# Fitting a minibinder to a DUF6471 protein

A valine sits on one helix of our target, a small greasy side chain with charged aspartates for neighbours. The target is a DUF6471 domain-containing protein from Burkholderiaceae, and its prospective partner is an 82-residue helical minibinder.

Target sequence: MEASTPWTRLATRVLRVALARKDLTYARLAVALVDLGYTETERSLILKVTRGTAKLELLLQVIDISSARPPAVWSAAMRSQGDWGQRAAAVLSAELARQPWVTSDELIQRLRRFGNNISERALMAHISDGSLSLAVALQCLTALGSTSLDQYIDADDLVDAALASASEIRSP

Starting binder: SLLEEAIIEAAVRAFEAMGADFMTVLYIGEVIGDALEEELEERGVENAEEIIERFERIMRETLRRFLRRYFRRQRRRERRRR

Nothing here is measured in a lab: every structure and outcome is a model's prediction. Each candidate makes replacements in the incumbent, the best binder so far, and they carry forward only if it takes over.

## 1. L26M, E30V and R75G

The starting binder has no reliable placement on the target, so L26 and E30 in helix 2 and R75 in helix 3 have no known partners. The predicted binding outlook is roughly neutral. The placement stays uncertain, and the start remains the incumbent.

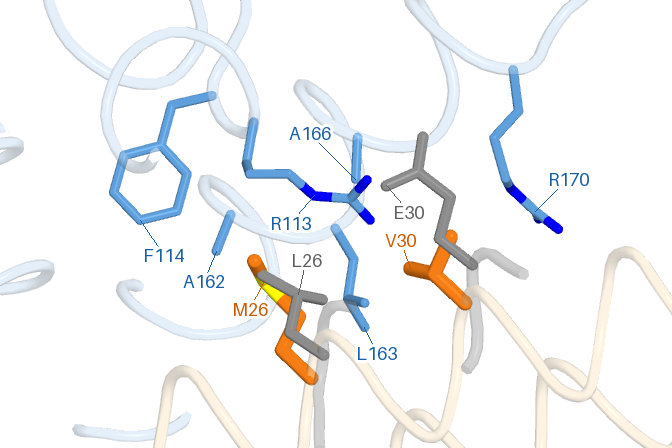
L26M and E30V, with old side chains gray, new ones orange, and target residues including R113, F114 and L163 blue. Throughout, dashed lines are the polar contacts of just the one model drawn; the text goes by what most predictions agree on, which may be fewer bonds.

## 2. D21Y, E56R and R60L

Binder D21 lies in a loop, E56 and R60 in helix 3, all without assignable contacts. Following these replacements, the modelled complex is less stable. No dependable interface emerges to explain why.

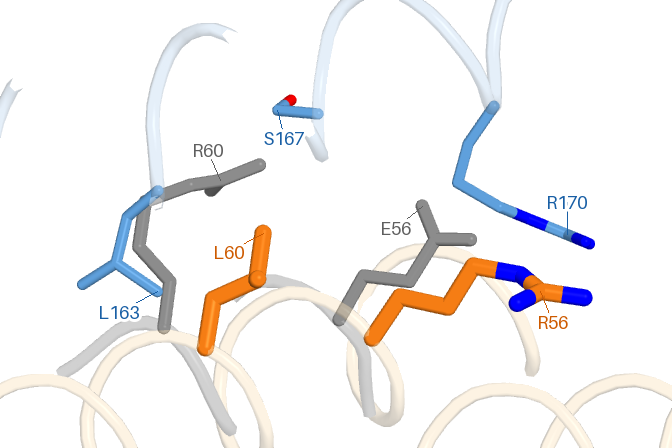
R60L and E56R with target L163, S167 and R170, the old binder overlaid on the new pose.

## 3. E30Y and D34E

Two acidic residues of helix 2 change, neither with an established partner. The result is likely on par with the incumbent. Where it docks remains unclear.

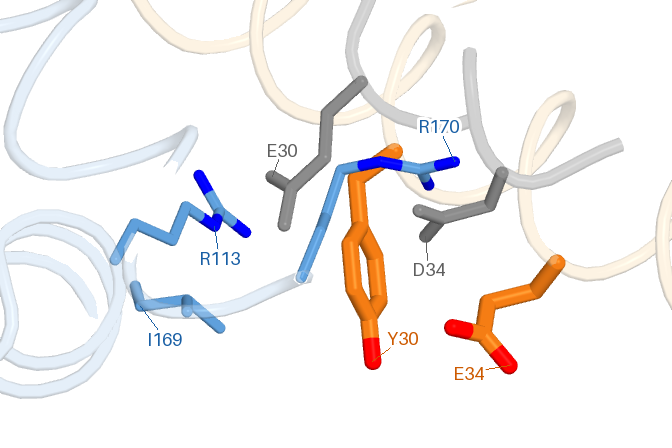
E30Y and D34E with target R113, I169 and R170.

## 4. M23V and R68K

Binder M23 in helix 2 and R68 in helix 3 also lack defined contacts. This variant is predicted to bind about as tightly as the incumbent. These fairly conservative replacements leave the docking unresolved.

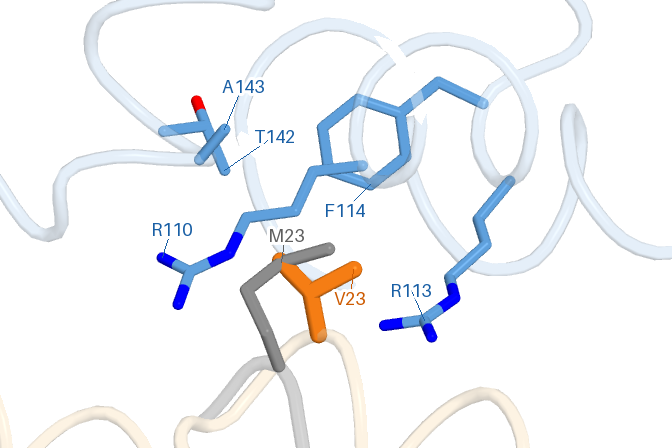
M23V with target R110, R113, F114, T142 and A143.

## 5. E30L

Binder E30, still without a known partner, trades its charge for leucine. Against the incumbent, the computed outcome is a wash. A hydrophobic residue here is evidently not enough to settle the binder.

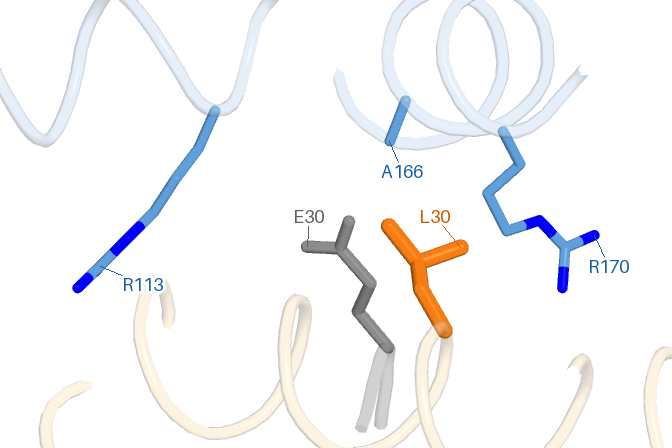
E30L with target R113, A166 and R170.

## 6. G29Q and Y70W

Binder G29 in helix 2 and Y70 in helix 3, both without trustworthy contacts, grow larger. With both replacements in the sequence, predicted affinity is higher, and this becomes the incumbent.

The binder now has a credible placement. Its W70 rests against target G145 and T147, while Q29 makes no lasting contact. The larger ring may suit the open surface beside a glycine, or glutamine may steady helix 2, since it favors helices more than glycine does. The effects cannot be separated.

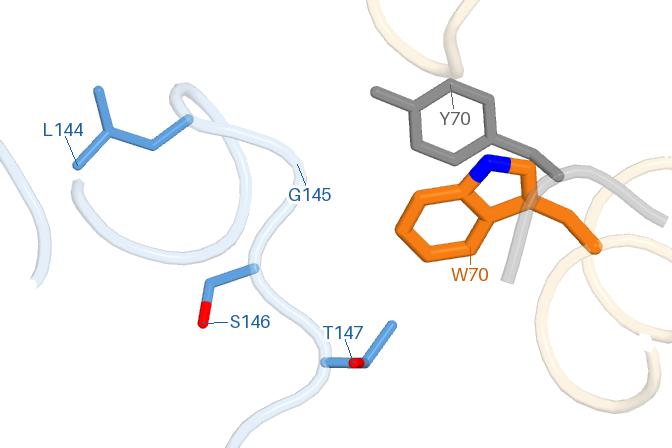
Y70W with target L144, G145, S146 and T147.

## 7. E78D

Binder E78, late in helix 3, has no consistent target partner. The predicted outlook for shortening it is negative. The placement becomes unreliable; contacts do not explain this, though aspartate is a poorer helix former.

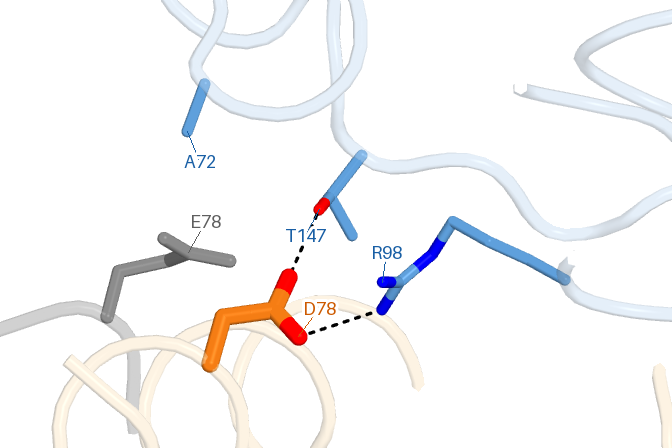
E78D with target A72, R98 and T147.

## 8. L63F

Binder L63, in helix 3, nestles against target V159 and L163. Following the replacement, the modelled complex is less stable. Its docking is uncertain, suggesting that this hydrophobic patch fits leucine better than a rigid ring.

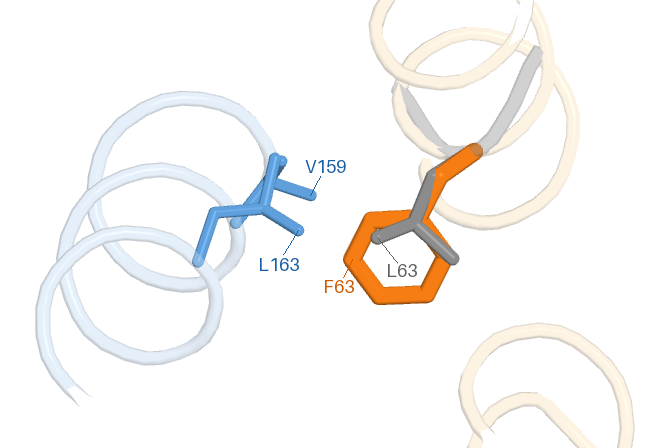
L63F with target V159 and L163, the variant overlaid on the earlier pose.

## 9. L63F, R64T and R81N

Along helix 3, L63 meets target V159 and L163, R64 forms a salt bridge with target D156, and R81 lies near the similarly charged target R98. This candidate is predicted to be a far poorer binder than the incumbent. It has no clear placement. Losing the bridge may compound the cost of L63F, though R81N could contribute.

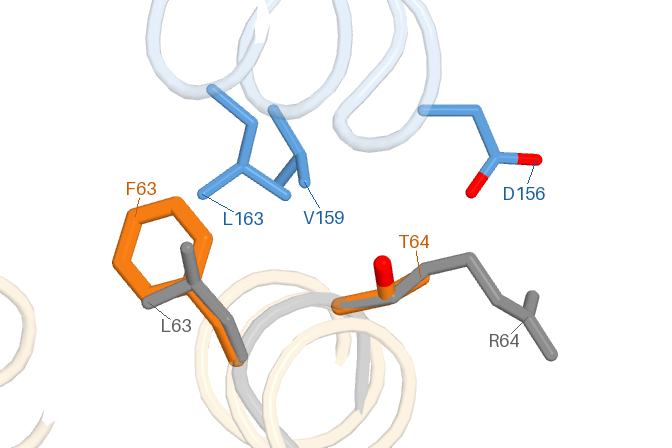
R64T and L63F with target D156, V159 and L163, the variant overlaid on the earlier pose.

## 10. Y27K

Binder Y27, in helix 2, leans on target R113. Taken alone, Y27K is expected to bind less tightly than the incumbent. The docking loses definition, plausibly because an aromatic face suits arginine while another positive charge repels it.

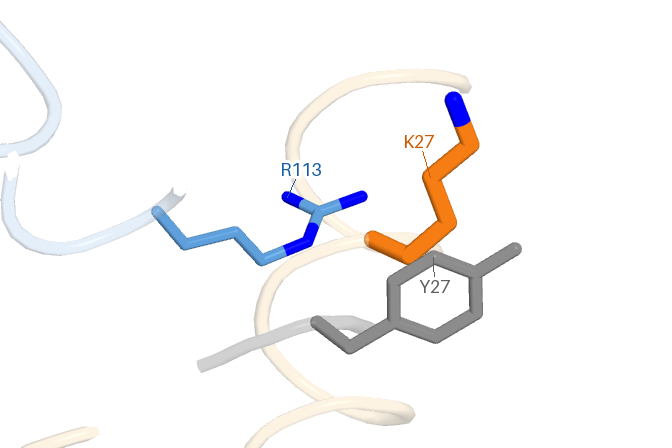
Y27K with target R113.

## 11. L26Y, L63M and F71Y

Binder L26 grazes target F114 and L163, L63 meets target V159 and L163, and F71 in helix 3 covers target T147, D150 and A155. The computed binding outcome is a loss. No reliable interface remains. The new tyrosine hydroxyls may be awkward to bury, but no single replacement can be blamed.

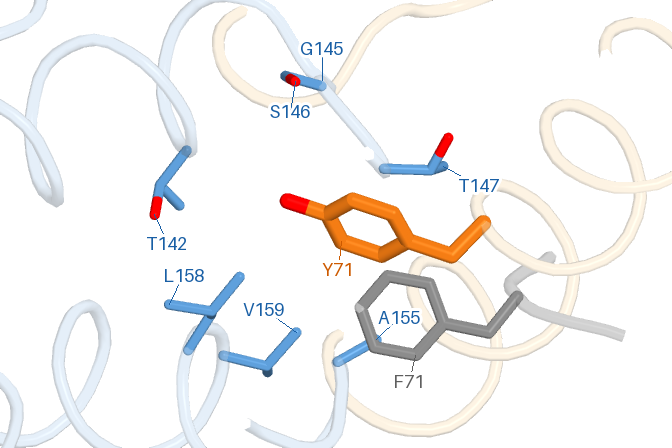
F71Y with target residues including T147, A155 and L158.

## 12. L63N, R68E and W70N

Binder L63 touches target V159 and L163, R68 pairs with target D156, and W70 lies against target G145 and T147. Once these replacements are in, predicted affinity is much lower. The placement dissolves, perhaps because asparagines offer little hydrophobic surface and glutamate would repel the target's aspartate.

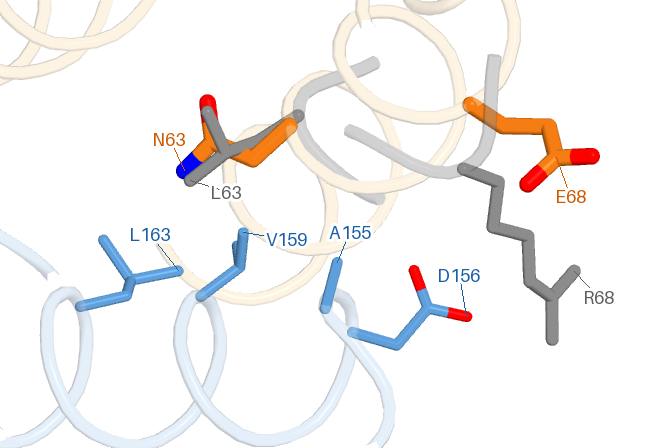
L63N and R68E with target A155, D156, V159 and L163.

## 13. R64Y

Binder R64 lies against target D156 and forms a salt bridge with it. The predicted binding outlook is strongly positive, making this the new incumbent.

Y64 spans target D156, V159 and D160, and hydrogen bonds to D160. Tyrosine seems to suit this mixed surface, offering a ring to the valine and a hydroxyl to the aspartate. Elsewhere, binder D21 gains a salt bridge with target R110, and binder F22 reaches target V159. Binder W70 exchanges its packing against target G145 for a hydrogen bond to that residue's backbone.

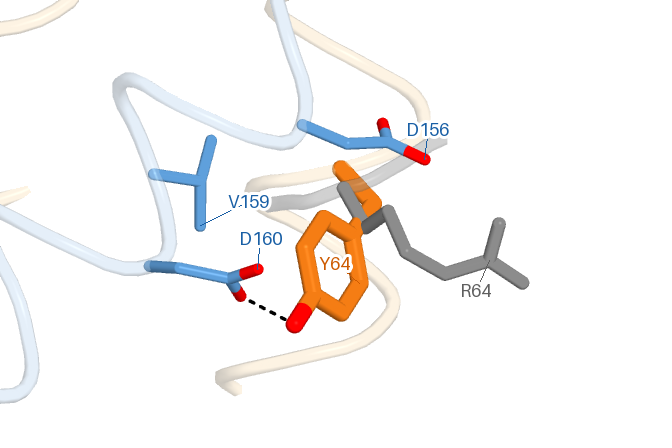
R64Y with target D156, V159 and D160.

## 14. L63K, Y64F and L67R

All three helix 3 residues touch target V159; Y64 also bonds to target D160, and L67 reaches target A155 and L158. Following the replacements, the modelled complex is far less stable. It lacks a dependable arrangement, probably because charges land on a greasy patch, although the missing hydroxyl may matter too.

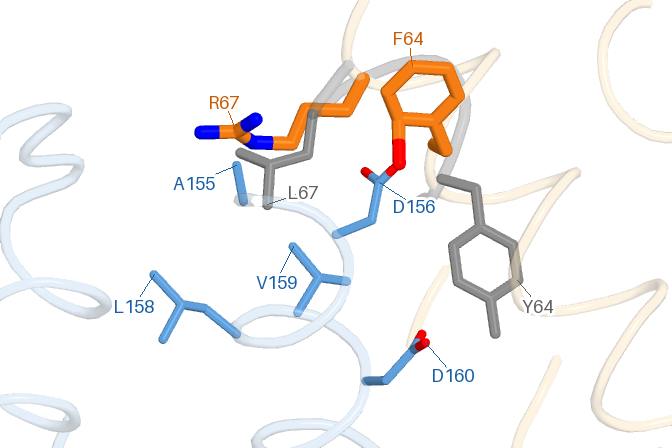
L67R and Y64F with target A155, D156, L158, V159 and D160.

## 15. E30L, W70Y and F71L

Binder E30 pairs with target R113, W70 bonds to the target's G145 backbone, and F71 covers target T147, D150, D154, A155 and L158. This candidate is predicted to be a better binder and becomes the incumbent.

L30 brushes target L163, A166 and R170, Y70 rests on target G145, and L71 keeps target T147. Binder M23 now meets target R113, binder R60 bridges to target D160, and binder R75 takes over from Q74 against target T147. Smaller side chains may let the helices settle differently, but the credit is shared. Tryptophan at 70 is evidently dispensable here.

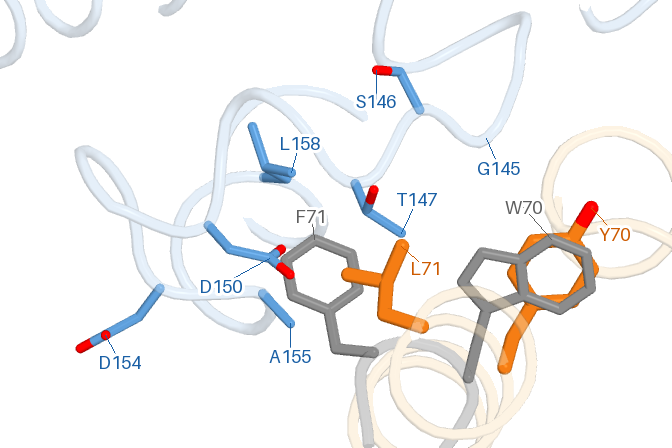
F71L and W70Y with target residues including G145, T147 and D150.

## 16. R60K, L67Y and L71Y

Binder R60 engages target D160 and L163, L67 meets target A155 and V159, and L71 touches target T147. This variant is expected to bind far less tightly than the incumbent.

K60 keeps the same partners, while Y67 adds target L158 and Y71 adds target D150 and A155. However, binder R75 no longer lies against target T147 and D150, nor binder E78 against target R98. The rings may push the end of helix 3 out of position.

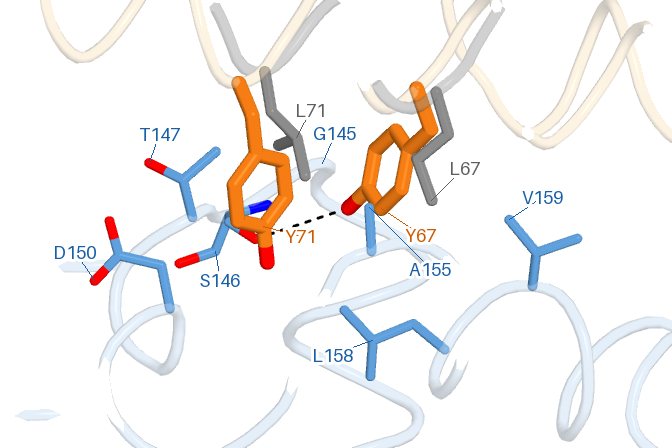
L67Y and L71Y with target residues including T147, A155 and V159.

## 17. G19E, I52M and M59E

Binder G19 in a loop and I52 in helix 3 have no regular partners, while M59 rests against target L163. The computed outcome is a loss. E19 and M52 remain unengaged, and E59 only skims target L163, though binder L30 settles against target R170. Poorer hydrophobic cover of the target leucine is a plausible cause.

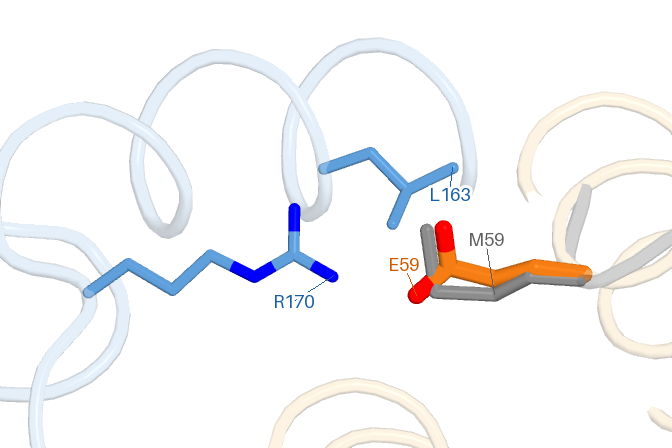
M59E with target L163 and R170.

## 18. L67P and R81V

Binder L67 sits against target A155 and V159, and R81 is near target R98. With both replaced, predicted affinity is much lower. The placement is no longer credible. Proline probably disrupts helix 3, outweighing any relief of charge repulsion.

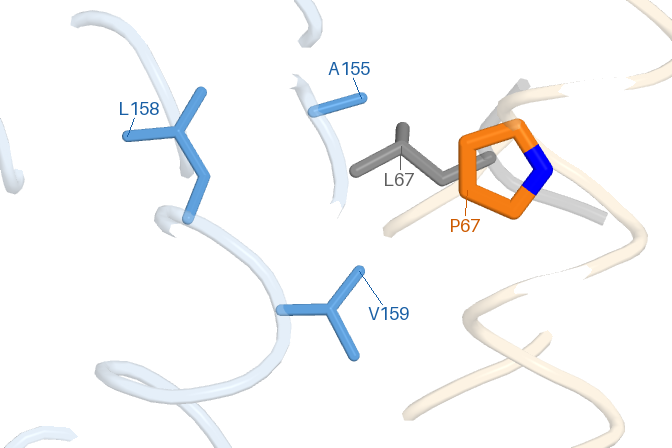
L67P with target A155, L158 and V159.

## What this target wants

The best design is candidate 15, predicted to bind far better than the start, with a confidently modelled interface. It carries G29Q, E30L, R64Y and F71L, with position 70 back to tyrosine.

Final binder: SLLEEAIIEAAVRAFEAMGADFMTVLYIQLVIGDALEEELEERGVENAEEIIERFERIMRETLYRFLRRYLRRQRRRERRRR

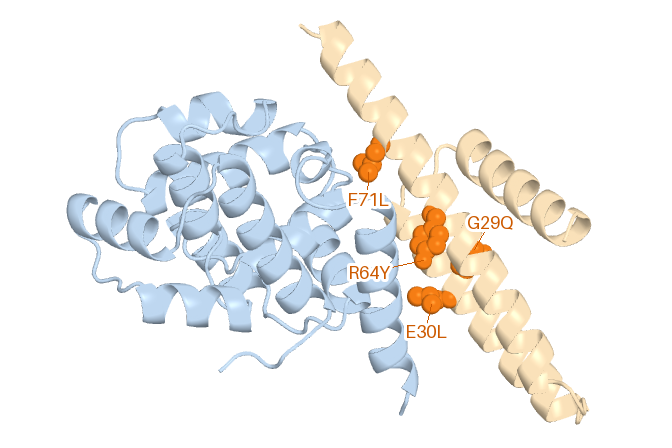
The final complex, target pale blue and binder pale orange, with side chains that differ from the start as orange spheres.

The predictions favor a hydrophobic stripe of binder M59, L63 and L67 over target A155, V159 and L163, joined by binder F22. Beside it they favor tyrosine at 64, the only isolated gain, whose ring and hydroxyl serve target V159 and D160. Binder Y27 offers a ring to target R113, an aromatic at 70 meets target G145, and leucine suffices at 71. Binder Q29 may help indirectly.

Complementary charges line the rim. Binder R60, R68 and R75 pair with target D160, D156 and D150 respectively. Binder D21 pairs with target R110, binder D34 and E37 with target R170, and binder E78 with target R98.

Single replacements argue against phenylalanine at 63, lysine at 27 and aspartate at 78. With less certainty about individual causes, the predictions also disfavor charged or polar residues in the stripe, an acid at 68, tyrosines together at 67 and 71, and proline within helix 3.